# Changing an antibody Fv against a bacterial thioredoxin-like protein

The target is a thioredoxin-like fold domain-containing protein from bacteria.

Target sequence: MKIQVAGPGCPRCKETHKNVINACAELNLAADVEYITDIAKITQLGILATPAVIVDGKVVLSGRMPTVEELKRLLQK

Starting Fv, with its heavy chain (HC) and light chain (LC) each numbered sequentially: VH: QVQLVQSGAEVKKPGASVKVSCKAFGYTSTNYYMHWVRQAPGQGLEWVGWIAFGTGITNYAQKFQGRVTMTRDTSISTAYMELSRLRSDDTAVYYCARQLISDPYFDIWGQGTMVTVSS VL: DIQMTQSPSSVSASVGDRVTIACRASESITDNLNWYQQRPGKAPQLLIYAADFLSSGVPSRFSGSGSGTDFTLTINSLQPEDFATYYCQQILTPPVTFGGGTKLEIK

The predicted pose of the binder on its target:
């Protein structure tokens, strides 16, 4: 499973990245987590708002910071 | 305080092209998307695409791929949408709308530009 | 592409009524749903974002709810100035898509 967190490094974006890592740890999920901060790459990916969470190429959340519990629900589907 | 002002109405024949401008006043940051949305008379809203104002990267709805070109000039805070090979069903009001990259919504809309395509 | 289905397409109501408008997404958009109001001859204006947050200056008689695929816009105590067309919008992923609109007519 590949998970990407997209955002230019604002506090919400950094916390989102941390919360993804913590959600994966709580689920015992072996995931490759990438943090994308380059604005050009973010726009090339078609990200409409930051922070964004992308799971296996699909944007699952955009424009706000998710909780660890919300991420666990999103990652278990 | 922040405004988007679009160029004036256009009347075109089938086969022609149209270029609509959208100038931003009261805000000079480039960390936003400019969206283009059209509305045919009596119809709903249809997304045409976006341009990332800072990078110039574009994303077009599939329907318009190959006929639409979006550009911008950062020195005058202006975005452009050009639609080629016009047909009568391209008759619509064309809106520009700003989205700050941090915000998941269009916060400011231009007044709209009526484009009429008739033989 | 994520299709947005909006219902009803029109509603006729009286001043003071409570009106609800439904919007359904073809797949989950979490809370990435916005509502716009468009008065006749005017550009759309943001009304509600992230399913349930009122935009600045929007009267408290407007409210939004929902998450995932099913969303509603509610107008409590309808006023004459609320005569407009309302559009929902998903903004999770391109292409950005809108519901077909709901025209609200005052009896």
């Amino acid at each position: 499973m590949k998970i990407q967190v997209a955002g230019p490094g604002c506090p919400r974006c950094k916390e989102t990245h941390k919360n993804v890592i913590n959600a994966c740890a709580e689920l015992n999920l072996a995931a490759d987590v990438e943090y994308i901060t380059d604005i050009a790459k973010i726009t090339q990916l078609g990200i409409l708002a930051t922070p964004a969470v992308i799971v296996d190429g699909k944007v699952v959340l955009s424009g706000r910071m998710p909780t660890v519990e919300e991420l666990k629900r999103l990652l278990q589907k | 305080q922040v405004q988007l002002v679009q160029s004036g109405a256009e009347v075109k024949k089938p086969g022609a092209s149209v270029k609509v401008s959208c100038k931003a006043f009261g805000y000079t940051s480039t960390n936003y998307y400019m969206h283009w949305v059209r509305q045919a008379p009596g119809q709903g809203l249809e997304w045409v695409g976006w341009i990332a104002f800072g990078t110039g990267i574009t994303n077009y709805a599939q329907k318009f791929q190959g006929r639409v070109t979006m550009t911008r000039d950062t020195s005058i805070s202006t975005a452009y949408m050009e639609l080629s090979r016009l047909r009568s069903d391209d008759t619509a009001v064309y809106y520009c709308a700003r989205q700050l990259i941090s915000d998941p919504y269009f916060d400011i809309w231009g007044q709209g530009t009526m484009v009429t395509v008739s033989s | 592409d994520i299709q947005m289905t909006q219902s009803p397409s029109s509603v006729s109501a009286s001043v003071g009524d409570r009106v609800t408008i439904a919007c359904r997404a073809s797949e989950s958009i979490t809370d990435n749903l916005n509502w716009y109001q468009q008065r006749p001859g005017k550009a759309p204006q943001l009304l509600i974002y992230a399913a349930d947050f009122l935009s600045s200056g929007v009267p408290s008689r407007f409210s939004g709810s929902g998450s995932g695929t099913d969303f509603t816009l509610t107008i409590n105590s309808l006023q004459p100035e609320d005569f407009a067309t309302y559009y929902c919008q998903q903004i999770l992923t391109p292409p950005v898509t809108f519901g077909g609109g709901t025209k609200l007519e005052i009896k």

All structures and binding effects described here come from computation, and none has been measured.

## Round 1: HC I57N + LC L92S

HC I57, in CDR-H2, rests against A40, T43 and Q44 on a target helix. LC L92, in CDR-L3, covers V59 and L61 on a target strand. Making both polar is predicted to be strongly deleterious, so the starting design stays.

HC N57 hydrogen-bonds to target T43 and the A40 backbone, while LC S92 only grazes target L48 and V59. The new bonds probably cannot repay the lost hydrophobic packing, though the cost cannot be divided between the changes.

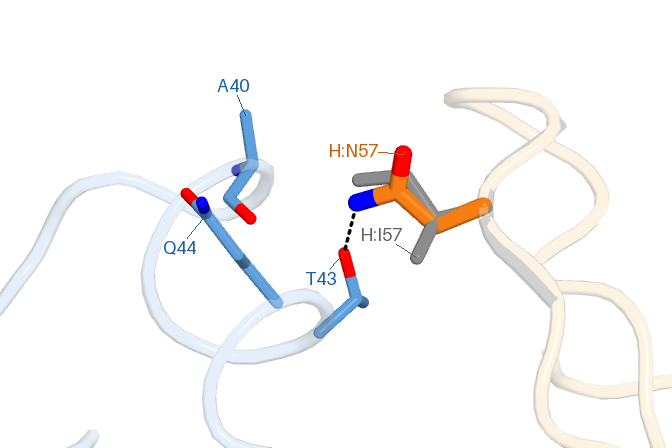
HC I57N, with the old side chain in gray, the new one in orange, and target A40, T43 and Q44 in blue. Here and below, any dashes link polar atoms that lie close in one sampled model; the text follows the consensus of the predictions, so the two can differ.

## Round 2: HC I101G + LC L92T

HC I101, in CDR-H3, packs against target T50, and their backbones share a hydrogen bond. LC L92 lies on target V59 and L61. The variant is expected to be a much weaker binder and is dropped.

It has no reliably modelled pose, so its contacts are unknown. Glycine removes a side chain and loosens the backbone, while threonine is shorter and more polar than leucine. Either could undermine packing.

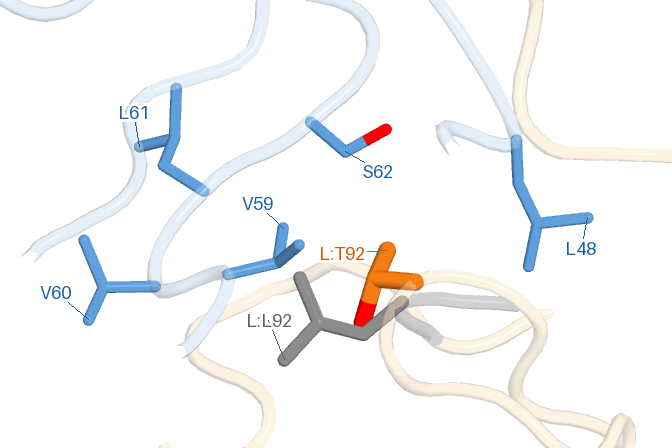
LC L92T, laid onto the earlier design's pose, near target L48 and V59 to S62.

## Round 3: LC N32Y + LC L92Y

LC N32, in CDR-L1, just brushes target S62, close to where LC L92 meets target V59 and L61. The two tyrosines are predicted to be highly deleterious, and neither is kept.

The Fv cannot be placed on the target with confidence. Two aromatic rings may crowd this strand, but there are no dependable contacts to confirm that.

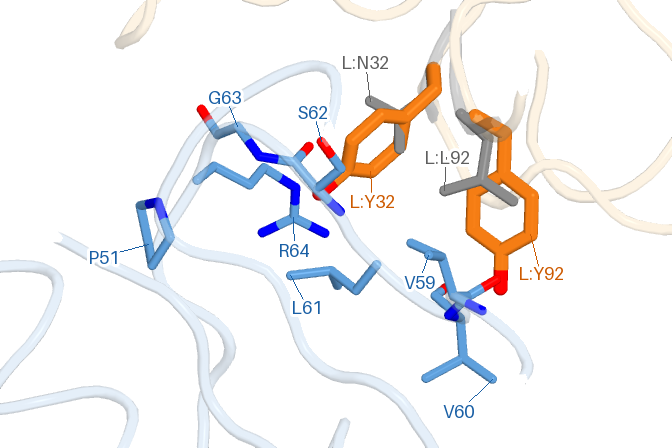
LC N32Y + LC L92Y, superimposed on the earlier design's pose, with target P51 and V59 to R64.

## Round 4: HC P104D

HC P104, in CDR-H3, sits against target G63. With aspartate here, a far weaker binder is expected, and proline stays.

The binding arrangement becomes uncertain. Proline restricts the loop and offers a compact nonpolar surface that can approach glycine closely. Aspartate plausibly gives up both advantages while adding a charge that is costly to bury.

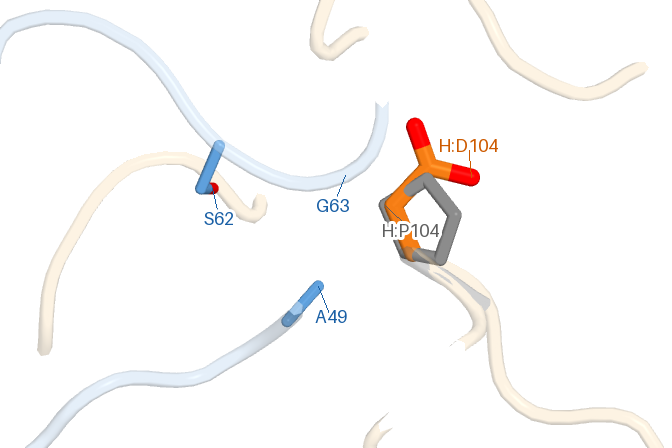
HC P104D beside target A49, S62 and G63.

## Round 5: LC T93V

LC T93, in CDR-L3, makes only glancing contact with target L48. Valine is predicted to be beneficial, and this variant becomes the best design so far.

LC V93 packs against target V59. Valine keeps threonine's branched shape but replaces its hydroxyl with a methyl group, which likely suits the hydrophobic patch already used by LC L92.

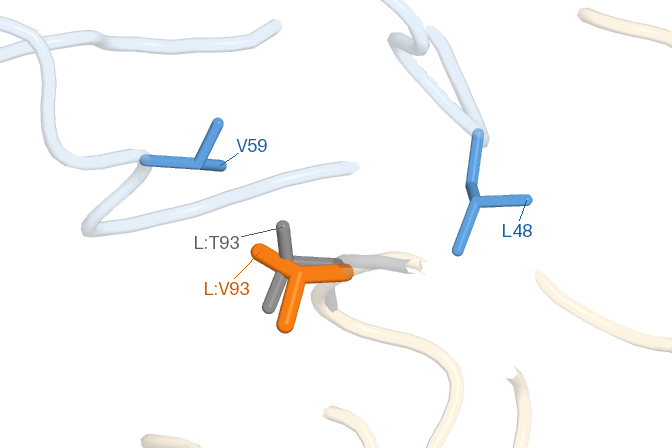
LC T93V with target L48 and V59.

## Round 6: LC L92W

This time LC L92, the partner of target V59 and L61, changes alone. The prediction for tryptophan is strongly deleterious, so leucine is retained.

No trustworthy pose emerges, and the large ring may simply not fit. Together with the serine, threonine and tyrosine variants, this suggests a preference for a medium-sized aliphatic side chain, although only this round isolates the position.

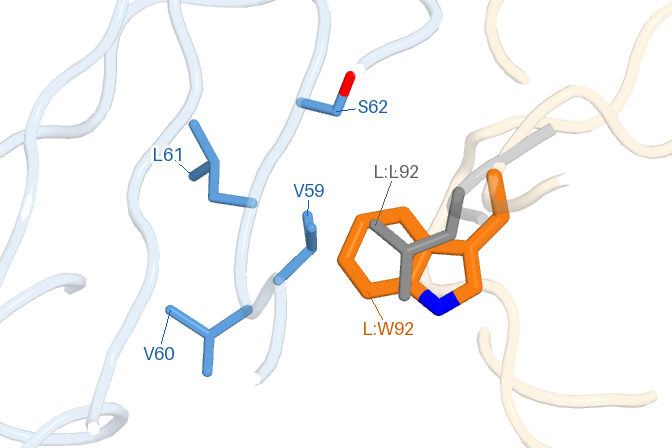
LC L92W alongside target V59, V60, L61 and S62.

## Round 7: HC I101L + LC T30V

HC I101 holds target T50 through packing and a backbone hydrogen bond. LC T30, in CDR-L1, skims target V60, L61 and L74. The result is expected to be a stronger binder, and both changes join LC T93V.

HC L101 preserves both interactions with target T50, and LC V30 lightly touches target V60 and R64. Elsewhere, HC P104 gains packing against target A49, while LC E27 loses its salt bridge to target K58. Leucine may let CDR-H3 settle more closely, but neither change can be credited alone.

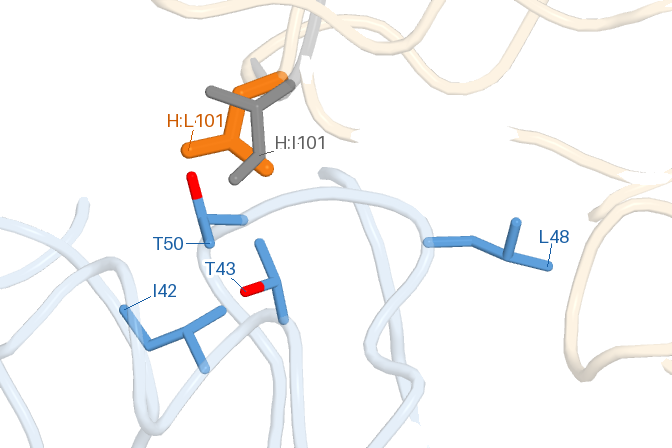
HC I101L among target I42, T43, L48 and T50.

## Round 8: LC E27Y + LC P94G

LC E27, in CDR-L1, now scarcely reaches target K58. LC P94, in CDR-L3, lies against G46 and L48 in a target loop. This pair is predicted to be deleterious and is set aside.

LC Y27 finds no lasting contact, and LC G94 retains only a faint touch on target L48. Losing proline's packing and rigidity is a plausible cause, though the tyrosine may contribute.

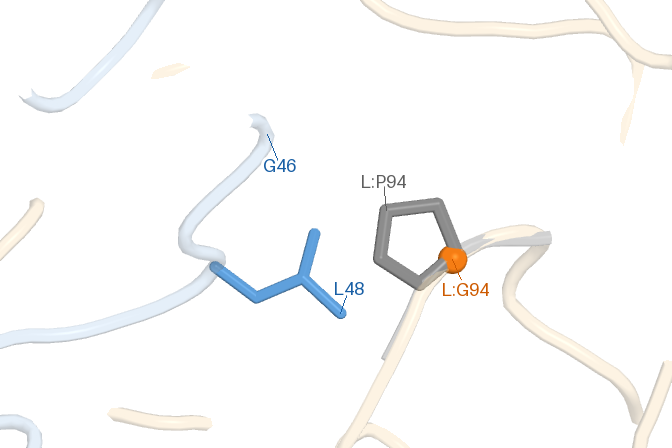
LC P94G next to target G46 and L48.

## Round 9: LC I29V + LC P94N

LC I29, in CDR-L1, has no consistent contact with the target, whereas LC P94 packs against target G46 and L48. The predicted effect is beneficial, and both changes are carried forward.

LC N94 keeps the packing against target L48 and adds a hydrogen bond to the G46 backbone. LC V29 still makes no steady contact. HC T55 gains a hydrogen bond to target T43, while LC V93 loses its packing against target V59. Asparagine's amide may help by satisfying an exposed backbone group, but an indirect effect of LC V29 on loop shape remains possible.

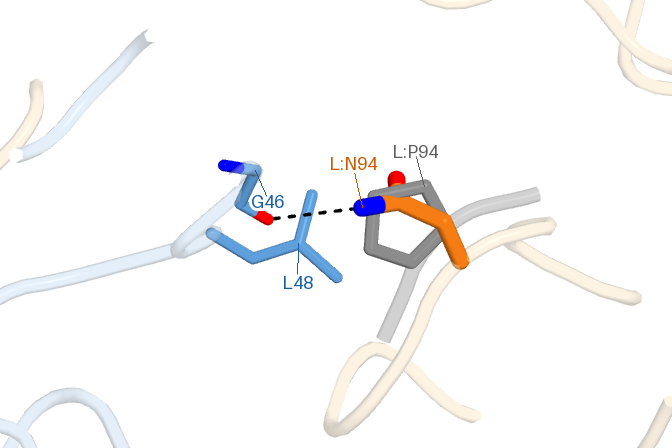
LC P94N with target G46 and L48.

## Round 10: HC Q99N

HC Q99, in CDR-H3, hydrogen-bonds to the backbone of target L48. Shortening it is predicted to be neutral, and the best design so far keeps glutamine.

HC N99 makes the same bond. The amide group therefore seems to matter more than the exact length of the side chain carrying it.

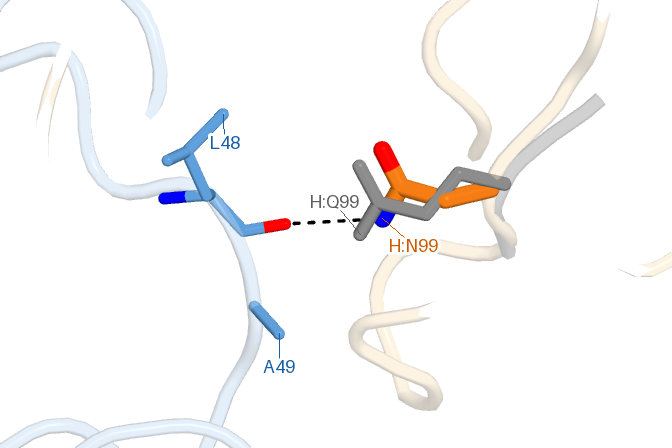
HC Q99N near target L48 and A49.

## Round 11: LC I91L

LC I91, in CDR-L3, is one of the side chains surrounding target L48. The leucine variant is expected to bind about equally well and is not adopted.

LC L91 still packs against target L48. Additional hydrogen bonds link HC L101 to target T50 and LC N32 to target S62, while HC P104 loses its packing against target A49. These shifts may offset one another, with either isomer supplying suitable hydrophobic bulk.

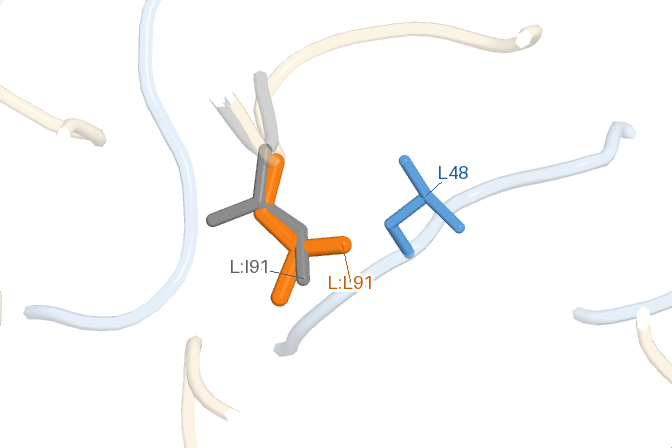
LC I91L beside target L48.

## Round 12: LC N94R + LC V96L

Both CDR-L3 residues pack against target L48, and LC N94 also bonds to the target G46 backbone. Enlarging them together is predicted to be severely deleterious, so both changes are discarded.

LC R94 rests on target G46 without the hydrogen bond or the L48 contact, while LC L96 stays on target L48. HC W50 shifts from target G46 and L48 to T43, and HC T55 loses its bond to that threonine. The added bulk probably disturbs how the two chains fit around the target loop.

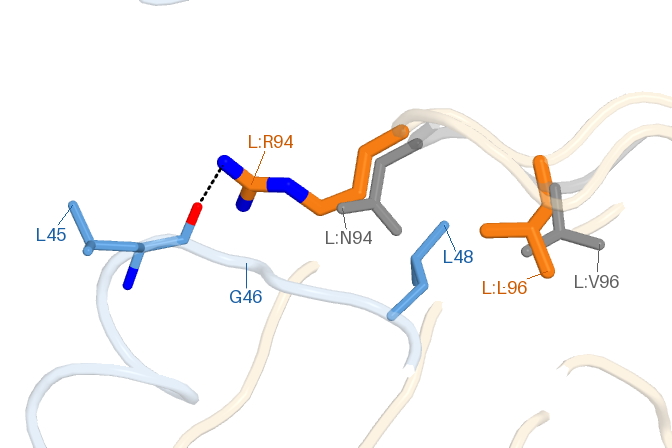
LC N94R + LC V96L with target L45, G46 and L48.

## Round 13: HC A52L + LC N94Q

HC A52, in CDR-H2, fits against target T43. LC N94 engages target G46 and L48. A much weaker binder is expected, leaving the best design so far unchanged.

HC L52 only grazes target I39. LC Q94 packs against target G46 and L48 and hydrogen-bonds to the T43 and G46 backbones. LC V30 and LC V93 also gain packing, on target V60 and V59 respectively. However, HC Y33 loses its bond and packing with target I47, and HC W50 trades target G46 for T43. Leucine may be too large for the alanine site, or glutamine may displace the loop. New contacts can evidently accompany a poorer overall prediction.

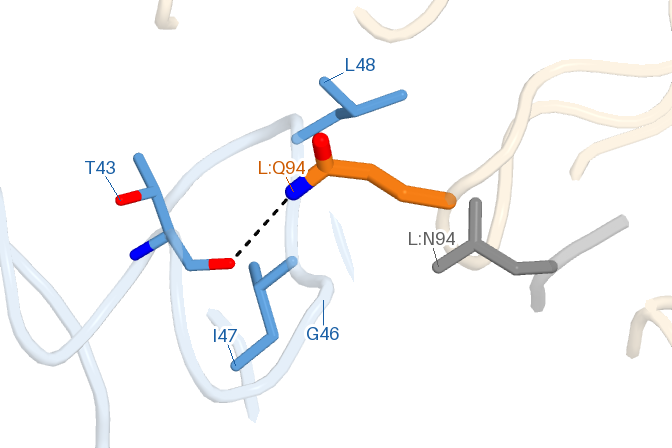
LC N94Q among target T43, G46, I47 and L48.

## Round 14: HC P104L + LC N32S

HC P104 lies against target A49 and G63, and LC N32 now hydrogen-bonds to the target S62 backbone. The combination is predicted to be strongly deleterious and is not kept.

HC L104 packs against target L48, A49 and S62, but LC S32 has no stable partner. Packing is lost between HC L101 and target T50 and between HC T55 and target A40, as is the backbone bond from HC S102 to target R12. Replacing proline may reshape CDR-H3, consistent with round 4, and serine may be too short to reach the target.

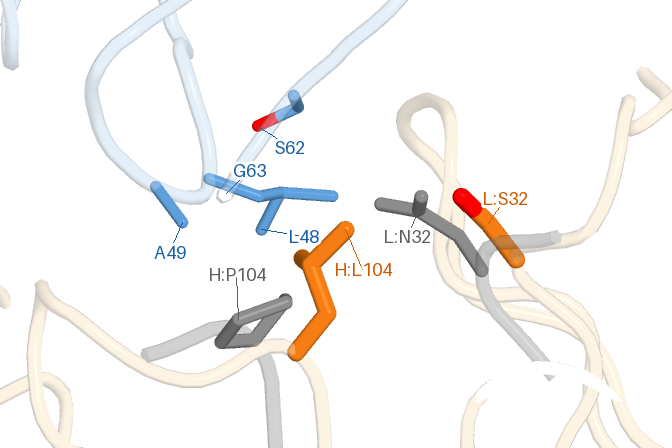
HC P104L + LC N32S near target L48, A49, S62 and G63.

## Round 15: HC L101K

HC L101 meets target T50 with both its side chain and its backbone. Lysine is expected to make a weaker binder, so leucine remains.

HC K101 retains the backbone hydrogen bond but loses the packing. HC Y33 also stops packing against target T43 and I47, as does HC A52 against T43. A branched hydrophobic side chain appears to seat this region better than a flexible, charged one, which also fits the glycine variant in round 2.

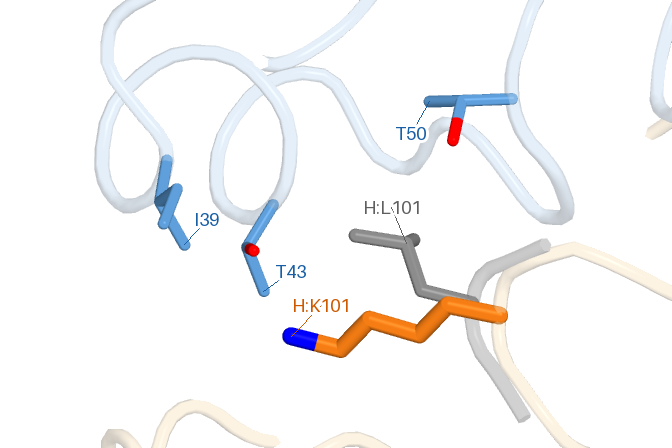
HC L101K with target I39, T43 and T50.

## Round 16: LC D31N

LC D31, in CDR-L1, packs against target R64 and forms a salt bridge with it. Removing the charge has a neutral predicted effect, and aspartate is kept.

LC N31 maintains the packing and hydrogen-bonds to the same arginine. A neutral polar partner seems sufficient, perhaps because it costs less to pull away from water.

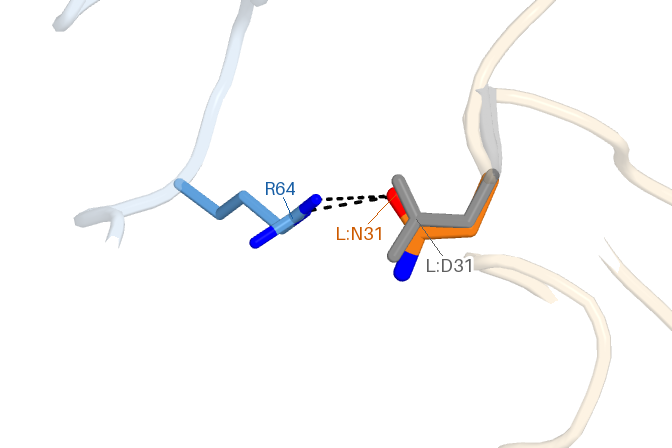
LC D31N beside target R64.

## The final design

The best design overall comes from round 9 and carries HC I101L + LC I29V + LC T30V + LC T93V + LC P94N. It is expected to be a much stronger binder than the starting Fv, and its interface is modelled with confidence.

Final sequence: VH: QVQLVQSGAEVKKPGASVKVSCKAFGYTSTNYYMHWVRQAPGQGLEWVGWIAFGTGITNYAQKFQGRVTMTRDTSISTAYMELSRLRSDDTAVYYCARQLLSDPYFDIWGQGTMVTVSS VL: DIQMTQSPSSVSASVGDRVTIACRASESVVDNLNWYQQRPGKAPQLLIYAADFLSSGVPSRFSGSGSGTDFTLTINSLQPEDFATYYCQQILVNPVTFGGGTKLEIK

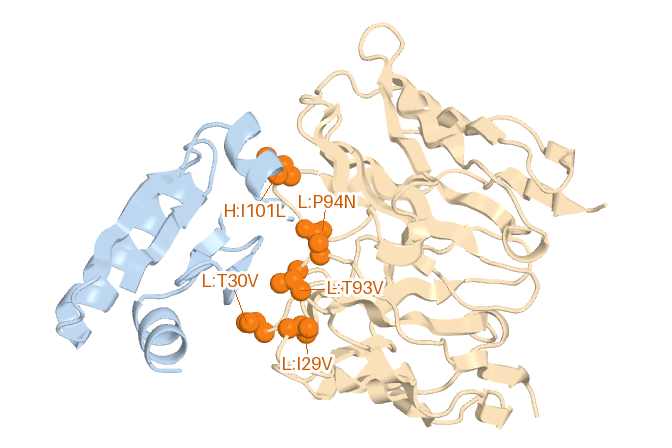
The whole final complex, with the target in pale blue, the binder in pale orange, and side chains that differ from the start as orange spheres.

## What this target wants from a binder

The predictions favor a close fit around target L48, supplied by aromatic HC Y33 and HC W50, aliphatic LC I91 and LC V96, and LC N94. The backbone of that target loop takes hydrogen bonds: G46 with LC N94, I47 with HC Y33, and L48 with an amide at HC 99.

On the target helix, the favored design places small HC A52, polar HC T55 and hydrophobic HC I57 around T43. Leucine at LC 92 suits target V59 and L61, and valine is preferred to threonine at LC 93, although its own contact does not persist. The predictions also favor a branched hydrophobic residue at HC 101 against target T50, and proline at HC 104 against target A49 and G63. LC N32 bonds to the target S62 backbone, while target R64 accepts aspartate or asparagine at LC 31.

The predictions argue against tryptophan at LC 92, lysine at HC 101 and aspartate at HC 104. Paired changes suggest, less certainly, avoiding small polar residues or tyrosine at LC 92, glycine at HC 101 or LC 94, and extra bulk at HC 52, LC 94 or LC 96. Overall, they favor replacements of similar size that preserve the existing packing.